# Shaping a minibinder against a DUF4440 domain-containing protein

We began with a minibinder of 63 residues and three helices, modelled against a DUF4440 domain-containing protein. Its second helix made most of the contacts, while the first and third touched the target on either side.

The target: MRNGFYLSLLFILLGLSDLHAQTPLDSLHQPIIRFFDGFSQLNTALFRQNTTPDFILLEAGMIWNIDTLVNKVKPNPTIAYERKNSFTFLTSEQKGDVAWVTYWNQAEIHRGDQIRNVRWLESVVLVRQSGRWKIRLMHSTPMPK

The starting binder: DFDELEEELGPMIGIEMLLNAEDKVEEFKQDYARRGETATPEEIEAKKREVLAAVLADFKSQQ

Predicted structure:
Amino acid sequence: MRNGFYLSLLFILLGLSDLHAQTPLDSLHQPIIRFFDGFSQLNTALFRQNTTPDFILLEAGMIWNIDTLVNKVKPNPTIAYERKNSFTFLTSEQKGDVAWVTYWNQAEIHRGDQIRNVRWLESVVLVRQSGRWKIRLMHSTPMPK
Amino acid sequence: DFDELEEELGPMIGIEMLLNAEDKVEEFKQDYARRGETATPEEIEAKKREVLAAVLADFKSQQ
């Protein structure tokens, strides 16, 4: 019984260590990927879940809030819709509970028979809240085709 | 006209507004089809202008 208890505790600790061994980069990148899944899945809850309440987006000399973003995504498109975002992460740095990430973001958008490819160069500031990284600020620059 | 708007609305949120505009034109066409009708090219073009004007007004109101 004592030897079985120690072996079981060891396996539990190793299992917990594996769950805890997610890289810091993954924990910074996943909120960004999941935020953009809001567009791909037409699921605006993903925007709110991965941002702070005071999130802002800066783009093309404009300032957007999360309510504006939620308002622009229709859950039931009339034209068949598929979207896939692909990311190339450039800089990912952390100081305490604040992080900043820069990346290329490309979307391939299918609408019926039409295909669009759109690219942005983006940066985000993330803050850690209750053990989770959330996006506080996003700046996006659309790139030429 | 949508292609020209796409260049102007290349920002992330502008793309979403463009997609919604395209949907509204398609809904307009489908309304005709549900009545056993086909919208004329002139009717489609008028709907496109209406929708694009609304998108541009919305986009400018957020600057």
């Amino acid at each position: 019984m004592r030897n079985g208890f120690y072996l079981s505790l060891l396996f539990i600790l190793l299992g917990l260590s594996d769950l805890h061994a997610q890289t810091p980069l993954d924990s910074l990148h996943q909120p960004i990927i999941r935020f953009f899944d809001g567009f791909s899945q037409l699921n605006t809850a993903l925007f709110r879940q991965n941002t702070t309440p005071d999130f802002i987006l800066l783009e093309a000399g404009m300032i957007w809030n999360i309510d504006t973003l939620v308002n622009k995504v229709k859950p039931n498109p009339t034209i068949a819709y598929e979207r896939k975002n692909s990311f190339t992460f450039l800089t990912s740095e952390q100081k305490g509970d604040v992080a900043w990430v820069t990346y290329w973001n490309q979307a391939e958008i299918h609408r019926g028979d039409q295909i669009r490819n759109v690219r942005w160069l983006e940066s985000v500031v993330l803050v850690r809240q209750s053990g989770r990284w959330k996006i506080r600020l996003m700046h996006s620059t659309p790139m030429p085709k | 006209d949508f292609d020209e708007l796409e260049e102007e609305l290349g920002p992330m949120i502008g793309i979403e507004m463009l997609l919604n505009a395209e949907d509204k034109v398609e809904e307009f066409k489908q309304d005709y089809a549900r009545r056993g009708e086909t919208a004329t090219p002139e009717e489609i073009e008028a709907k496109k202008r209406e929708v694009l004007a609304a998108v541009l007004a919305d986009f400018k109101s957020q600057q």

At the head of helix 2, binder M12 sat among the target's aromatic F36, F39 and W120. Farther along, acidic binder residues met target K74, R111 and R116, and helix 3 rested against target M62 and W64.

The structures here were computed rather than measured, so every effect on binding should be read as a prediction. Each step mutated the best design so far, which we will call the incumbent.

## Along helix 2

The first step paired I13L with N20L, and predicted binding was weaker. Binder I13 had rested on target L57 and W64; leucine kept W64, exchanged L57 for L69 and made a backbone hydrogen bond to target E59. Binder N20 had hydrogen-bonded to the backbone of target K72, whereas L20 simply lay against K72 and K74. Losing that bond may have mattered, but either mutation could have been responsible. The starting design stayed.

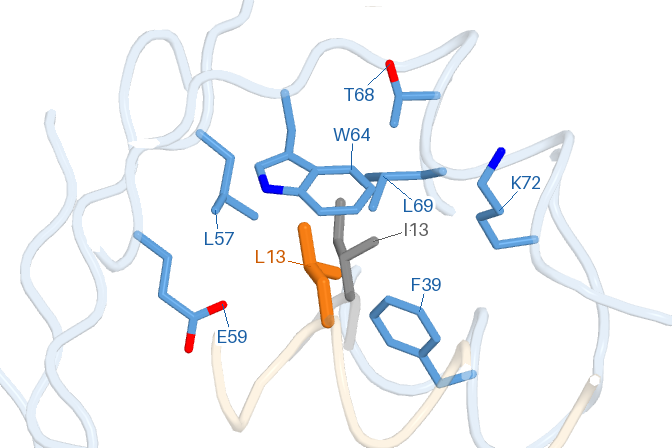
Binder mutation I13L, with the old side chain in gray, the new one in orange, and target residues including L57, W64 and L69 in blue. These views use one predicted model apiece and draw its polar contacts as dashes; the text goes by what most predictions agree on, which may be fewer bonds.

Next came L19Y alone, which strengthened predicted binding. Leucine had leaned on target R111 and made a backbone hydrogen bond to it. Tyrosine kept both contacts, reached target Y81 and I109, and hydrogen-bonded to target R116. The larger ring probably covered this partly nonpolar patch more fully, enough to outweigh the loss of salt bridges from binder D23 and E27 to target K74. Y19 was carried forward.

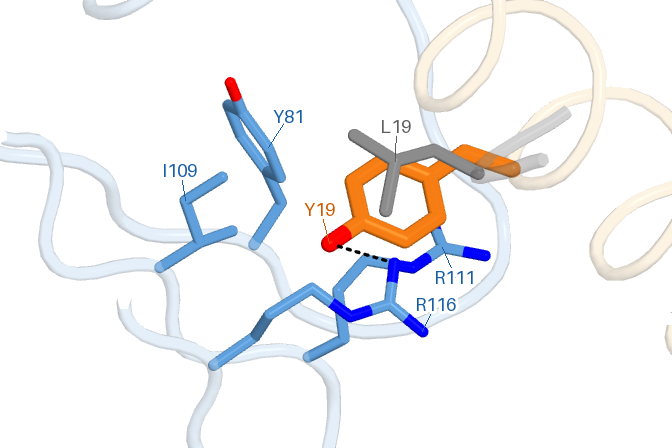
Binder mutation L19Y beside target Y81, I109, R111 and R116.

When I13L was combined with E26A, predicted binding became far weaker. L13 held on to target W64 and picked up K72, but gave up L57 and the backbone bond to E59. Binder A26 still touched target T78 and I79, as glutamate had, although its charge was gone. Leucine at 13 was common to both setbacks, which made it a suspect, but the contacts did not explain a drop this large. Neither mutation was kept.

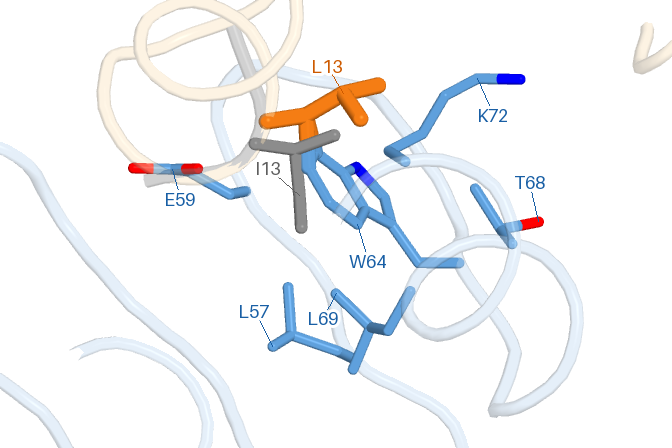
Binder mutation I13L among target L57, E59, W64 and K72.

## The charged flanks and the aromatic pocket

With E6P and D58N, predicted binding was essentially unchanged. Binder E6 had formed a salt bridge with target R116, and binder D58 another with target K72. Proline made no lasting contact and asparagine only brushed K72, while binder I15 gained contact with target V118. Those two bridges apparently contributed little, as often happens when water competes for the charges. The incumbent stood.

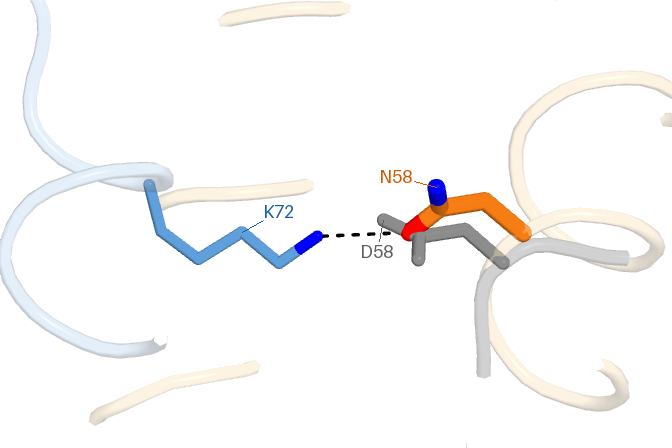
Binder mutation D58N opposite target K72.

The following step introduced P11G and M12H, and predicted binding grew stronger. Binder P11 had lain against target V118, W120 and P142; glycine hardly touched the target, but neighbouring binder G10 gained a backbone hydrogen bond to W120. H12 kept methionine's contacts with target F36, F39 and W120 and added a hydrogen bond to target E122.

Histidine plausibly suited an aromatic pocket with a polar partner in it, and glycine may have let the loop settle, though we cannot divide the credit. Both entered the incumbent, even though binder E16 lost its salt bridge to target R83 and binder Y19 its contact with target Y81.

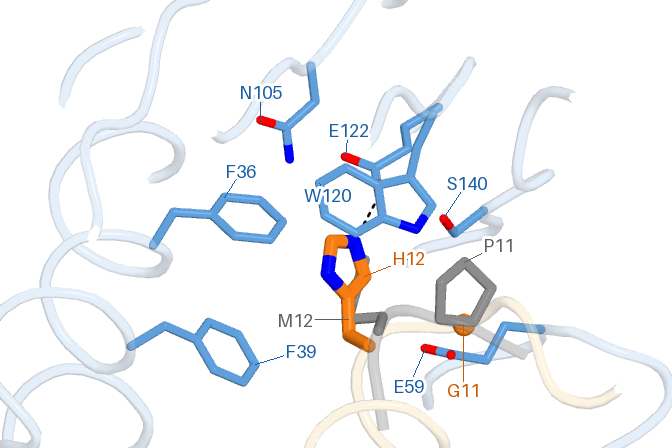
Binder mutations M12H and P11G, with target residues including F36, F39, W120 and E122.

E6D together with E22H weakened predicted binding. The shorter D6 lost the salt bridge to target R116. H22 gave up bridges to both target R111 and R116 and merely grazed I79. Since the bridge from binder position 6 had been removed earlier without evident cost, the acid at 22 seemed the likelier loss. The incumbent kept both glutamates.

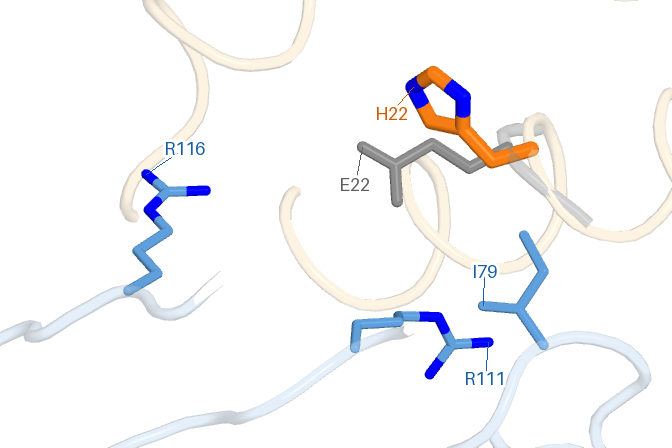
Binder mutation E22H near target I79, R111 and R116.

Three mutations then arrived together, G10N, I13V and E16M, and gave stronger predicted binding. N10 retained the backbone bond to target W120 and added contact with P142. V13 kept target W64 and the backbone bond to E59, trading contacts with L57 and L69 for E59 and K72. Binder position 16 stayed on target F39 but shifted from K72 and V73 to Y81.

Binder E16 had already lost its salt bridge, so an uncharged methionine may have suited those aromatic neighbours better. Binder H12 also gained a hydrogen bond to target R83. All three mutations were adopted, their separate contributions unknown.

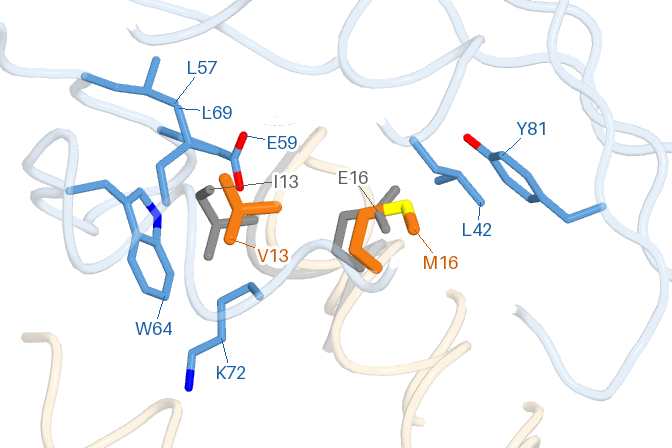
Binder mutations I13V and E16M, with target residues including E59, W64, K72 and Y81.

## The rim and beyond

Predicted binding held about level with E27K and F59Y. Binder E27 had hydrogen-bonded to target T78, which lysine scarcely reached. Binder Y59 kept phenylalanine's contact with target M62 and added W64. Either both effects were small or they cancelled, and the incumbent remained.

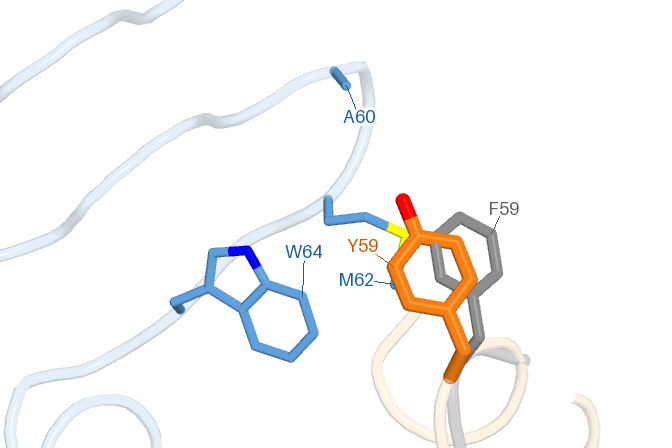
Binder mutation F59Y beside target A60, M62 and W64.

The pair E37I and R49K made no appreciable difference to predicted binding. Binder position 37 lay in a loop and 49 in helix 3, and neither engaged the target consistently before or after. With no interface contact at stake, that was unsurprising, and the pair was set aside.

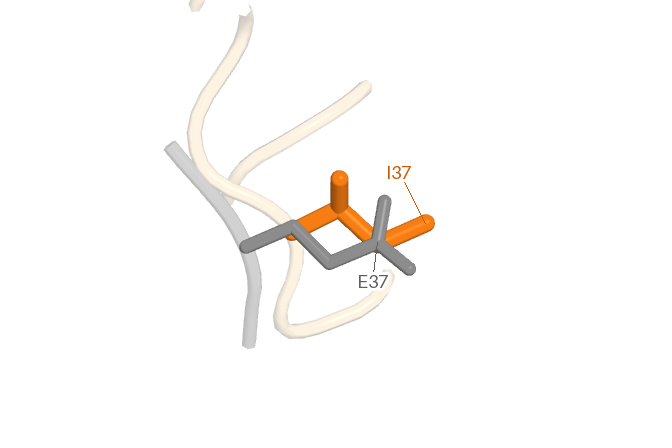
Binder mutation E37I, with no target residue near enough to be drawn.

## The pocket and the loop leading into it

H12Y with Y19R made predicted binding far weaker. Y12 touched more of the pocket, adding target L57 and S140, and still bonded to E122, but lost histidine's bond to R83. R19 left target I109 and brought a positive charge close to target R111. Meanwhile, binder G14 lost its backbone bond to target E59. Crowding in the pocket and charge repulsion were both plausible causes. The incumbent kept H12 and Y19.

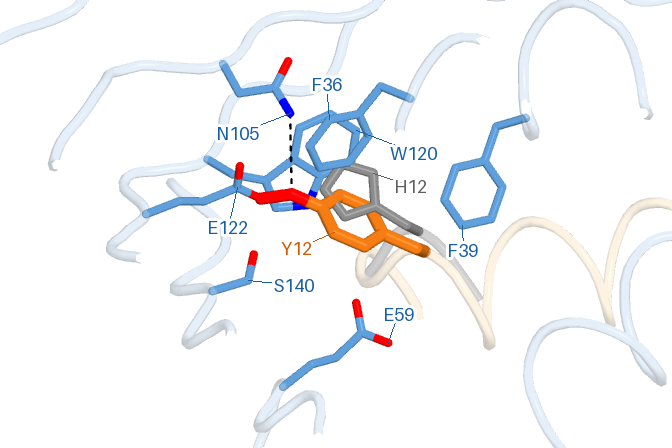
Binder mutation H12Y among target residues including F36, F39, W120, E122 and S140.

On its own, L9E left predicted binding about where it was. Both residues bonded to target R116 through the binder's backbone, so the side chain probably mattered little. Binder E6 lost its salt bridge to R116, and binder Q62 gained a backbone bond with target I63, with no net benefit. The mutation was not retained.

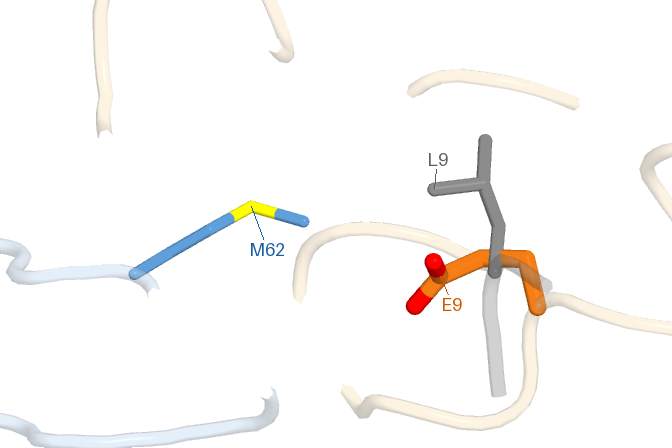
Binder mutation L9E with target M62.

After G11P and N20Q, predicted binding was weaker. Proline pressed against target E59, A60, M62 and P142, much more contact than glycine had made. Q20 preserved the bond to the backbone of target K72 and also touched K74. Yet binder G14 again lost its backbone bond to target E59. A stiffer loop may have shifted the head of helix 2, although glutamine could not be cleared. The incumbent was unchanged.

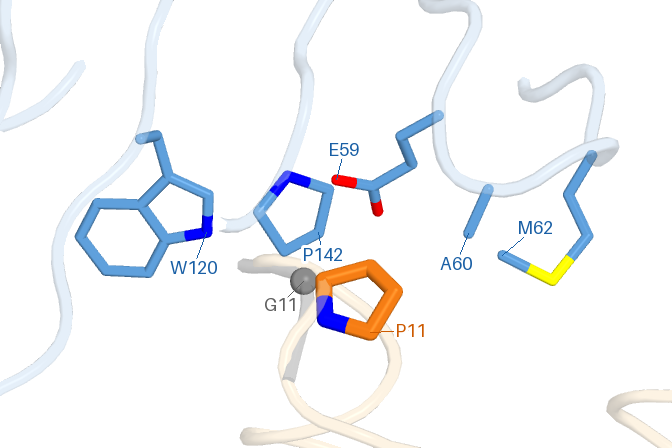
Binder mutation G11P near target E59, A60, M62, W120 and P142.

## Helix 3 and the target strand

Combining F59Y with Q62H produced stronger predicted binding. Binder Y59 again added target W64 to its contact with M62. Binder H62 kept glutamine's contacts with those same two residues, reached target T68 and formed a hydrogen bond between its backbone and that of target I63. Binder V13 also picked up target L69.

The two rings may have seated helix 3 more closely on this strand. F59Y had brought no gain alongside E27K, which hinted at a role for histidine, but neither mutation was tested alone. Both joined the incumbent.

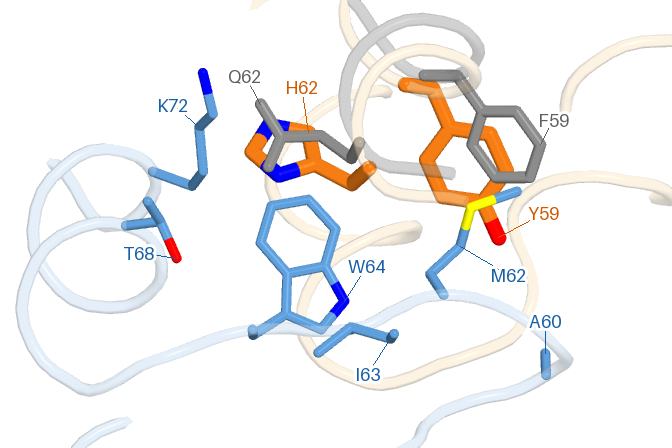
Binder mutations Q62H and F59Y, with target residues including M62, I63, W64 and T68.

## Helix 2 and the target loop around T78

E27S had little effect on predicted binding. Serine preserved glutamate's hydrogen bond to target T78 but no longer nestled against it, and binder V13 lost contact with target L69. A negative charge at binder position 27 therefore seemed unnecessary, though the incumbent kept E27.

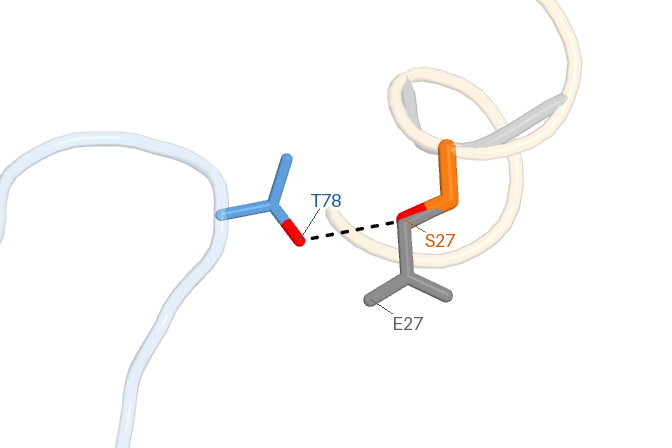
Binder mutation E27S beside target T78.

The single mutation M16F led to weaker predicted binding. Phenylalanine kept methionine's contacts with target F39, V73 and Y81 and added L42. Elsewhere, however, binder V13 no longer leaned on target E59, nor binder H62 on target T68. The rigid ring may have nudged the binder out of position where a flexible chain could adapt. M16 stayed.

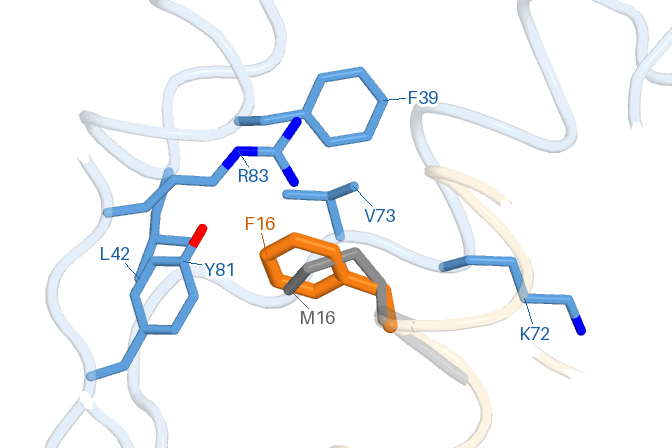
Binder mutation M16F among target residues including F39, L42, V73 and Y81.

With M17Q and D23G, predicted binding was far weaker. Binder M17 had touched target W64 and K72, and glutamine kept only K72. Binder D23 had hydrogen-bonded to the backbone of target T78 and I79 and formed a salt bridge with R111; glycine only skimmed that loop. Losing this network, perhaps along with some helix stability, was a likely cause, though the lost nonpolar contact at 17 may have contributed. Both mutations were discarded.

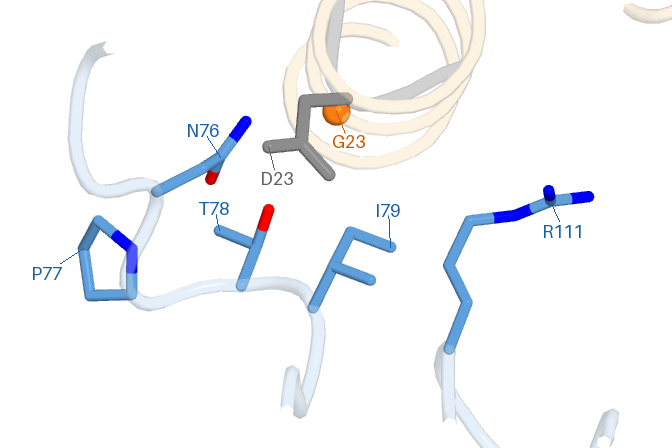
Binder mutation D23G near target N76, P77, T78, I79 and R111.

## The whole interface

The best design carried G10N, P11G, M12H, I13V, E16M, L19Y, F59Y and Q62H. Its predicted binding was far stronger than that of the starting design, and its interface was modelled with confidence.

Its sequence: DFDELEEELNGHVGIMMLYNAEDKVEEFKQDYARRGETATPEEIEAKKREVLAAVLADYKSHQ

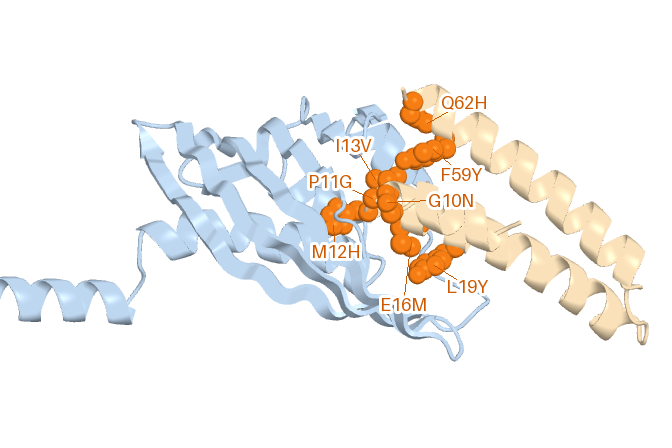
The whole final complex, with the target in pale blue, the binder in pale orange and the side chains that differ from the start as orange spheres.

So what did this target want from a binder? The predictions favored an interface carried by helix 2, with histidine at binder position 12 sitting among the target's aromatic rings and bonding to R83 and E122. Around it they favored glycine at 11, a β-branched residue such as valine at 13, flexible methionines at 16 and 17, and tyrosine at 19. Acids at binder positions 22 and 23 complemented target R111, and rings at 59 and 62 covered target M62 and W64. Only the gain at 19 and the preference for methionine over phenylalanine at 16 were shown in isolation; the rest we inferred from combinations.

Binder positions 9, 27, 37 and 49 tolerated the changes tried. The predictions argued against leucine at 13, bulkier rings at 12 or 16, a positive charge at 19, removal of the acids at 22 or 23, and changes that cost binder G14 its backbone bond to target E59, even when the new side chain touched more of the target.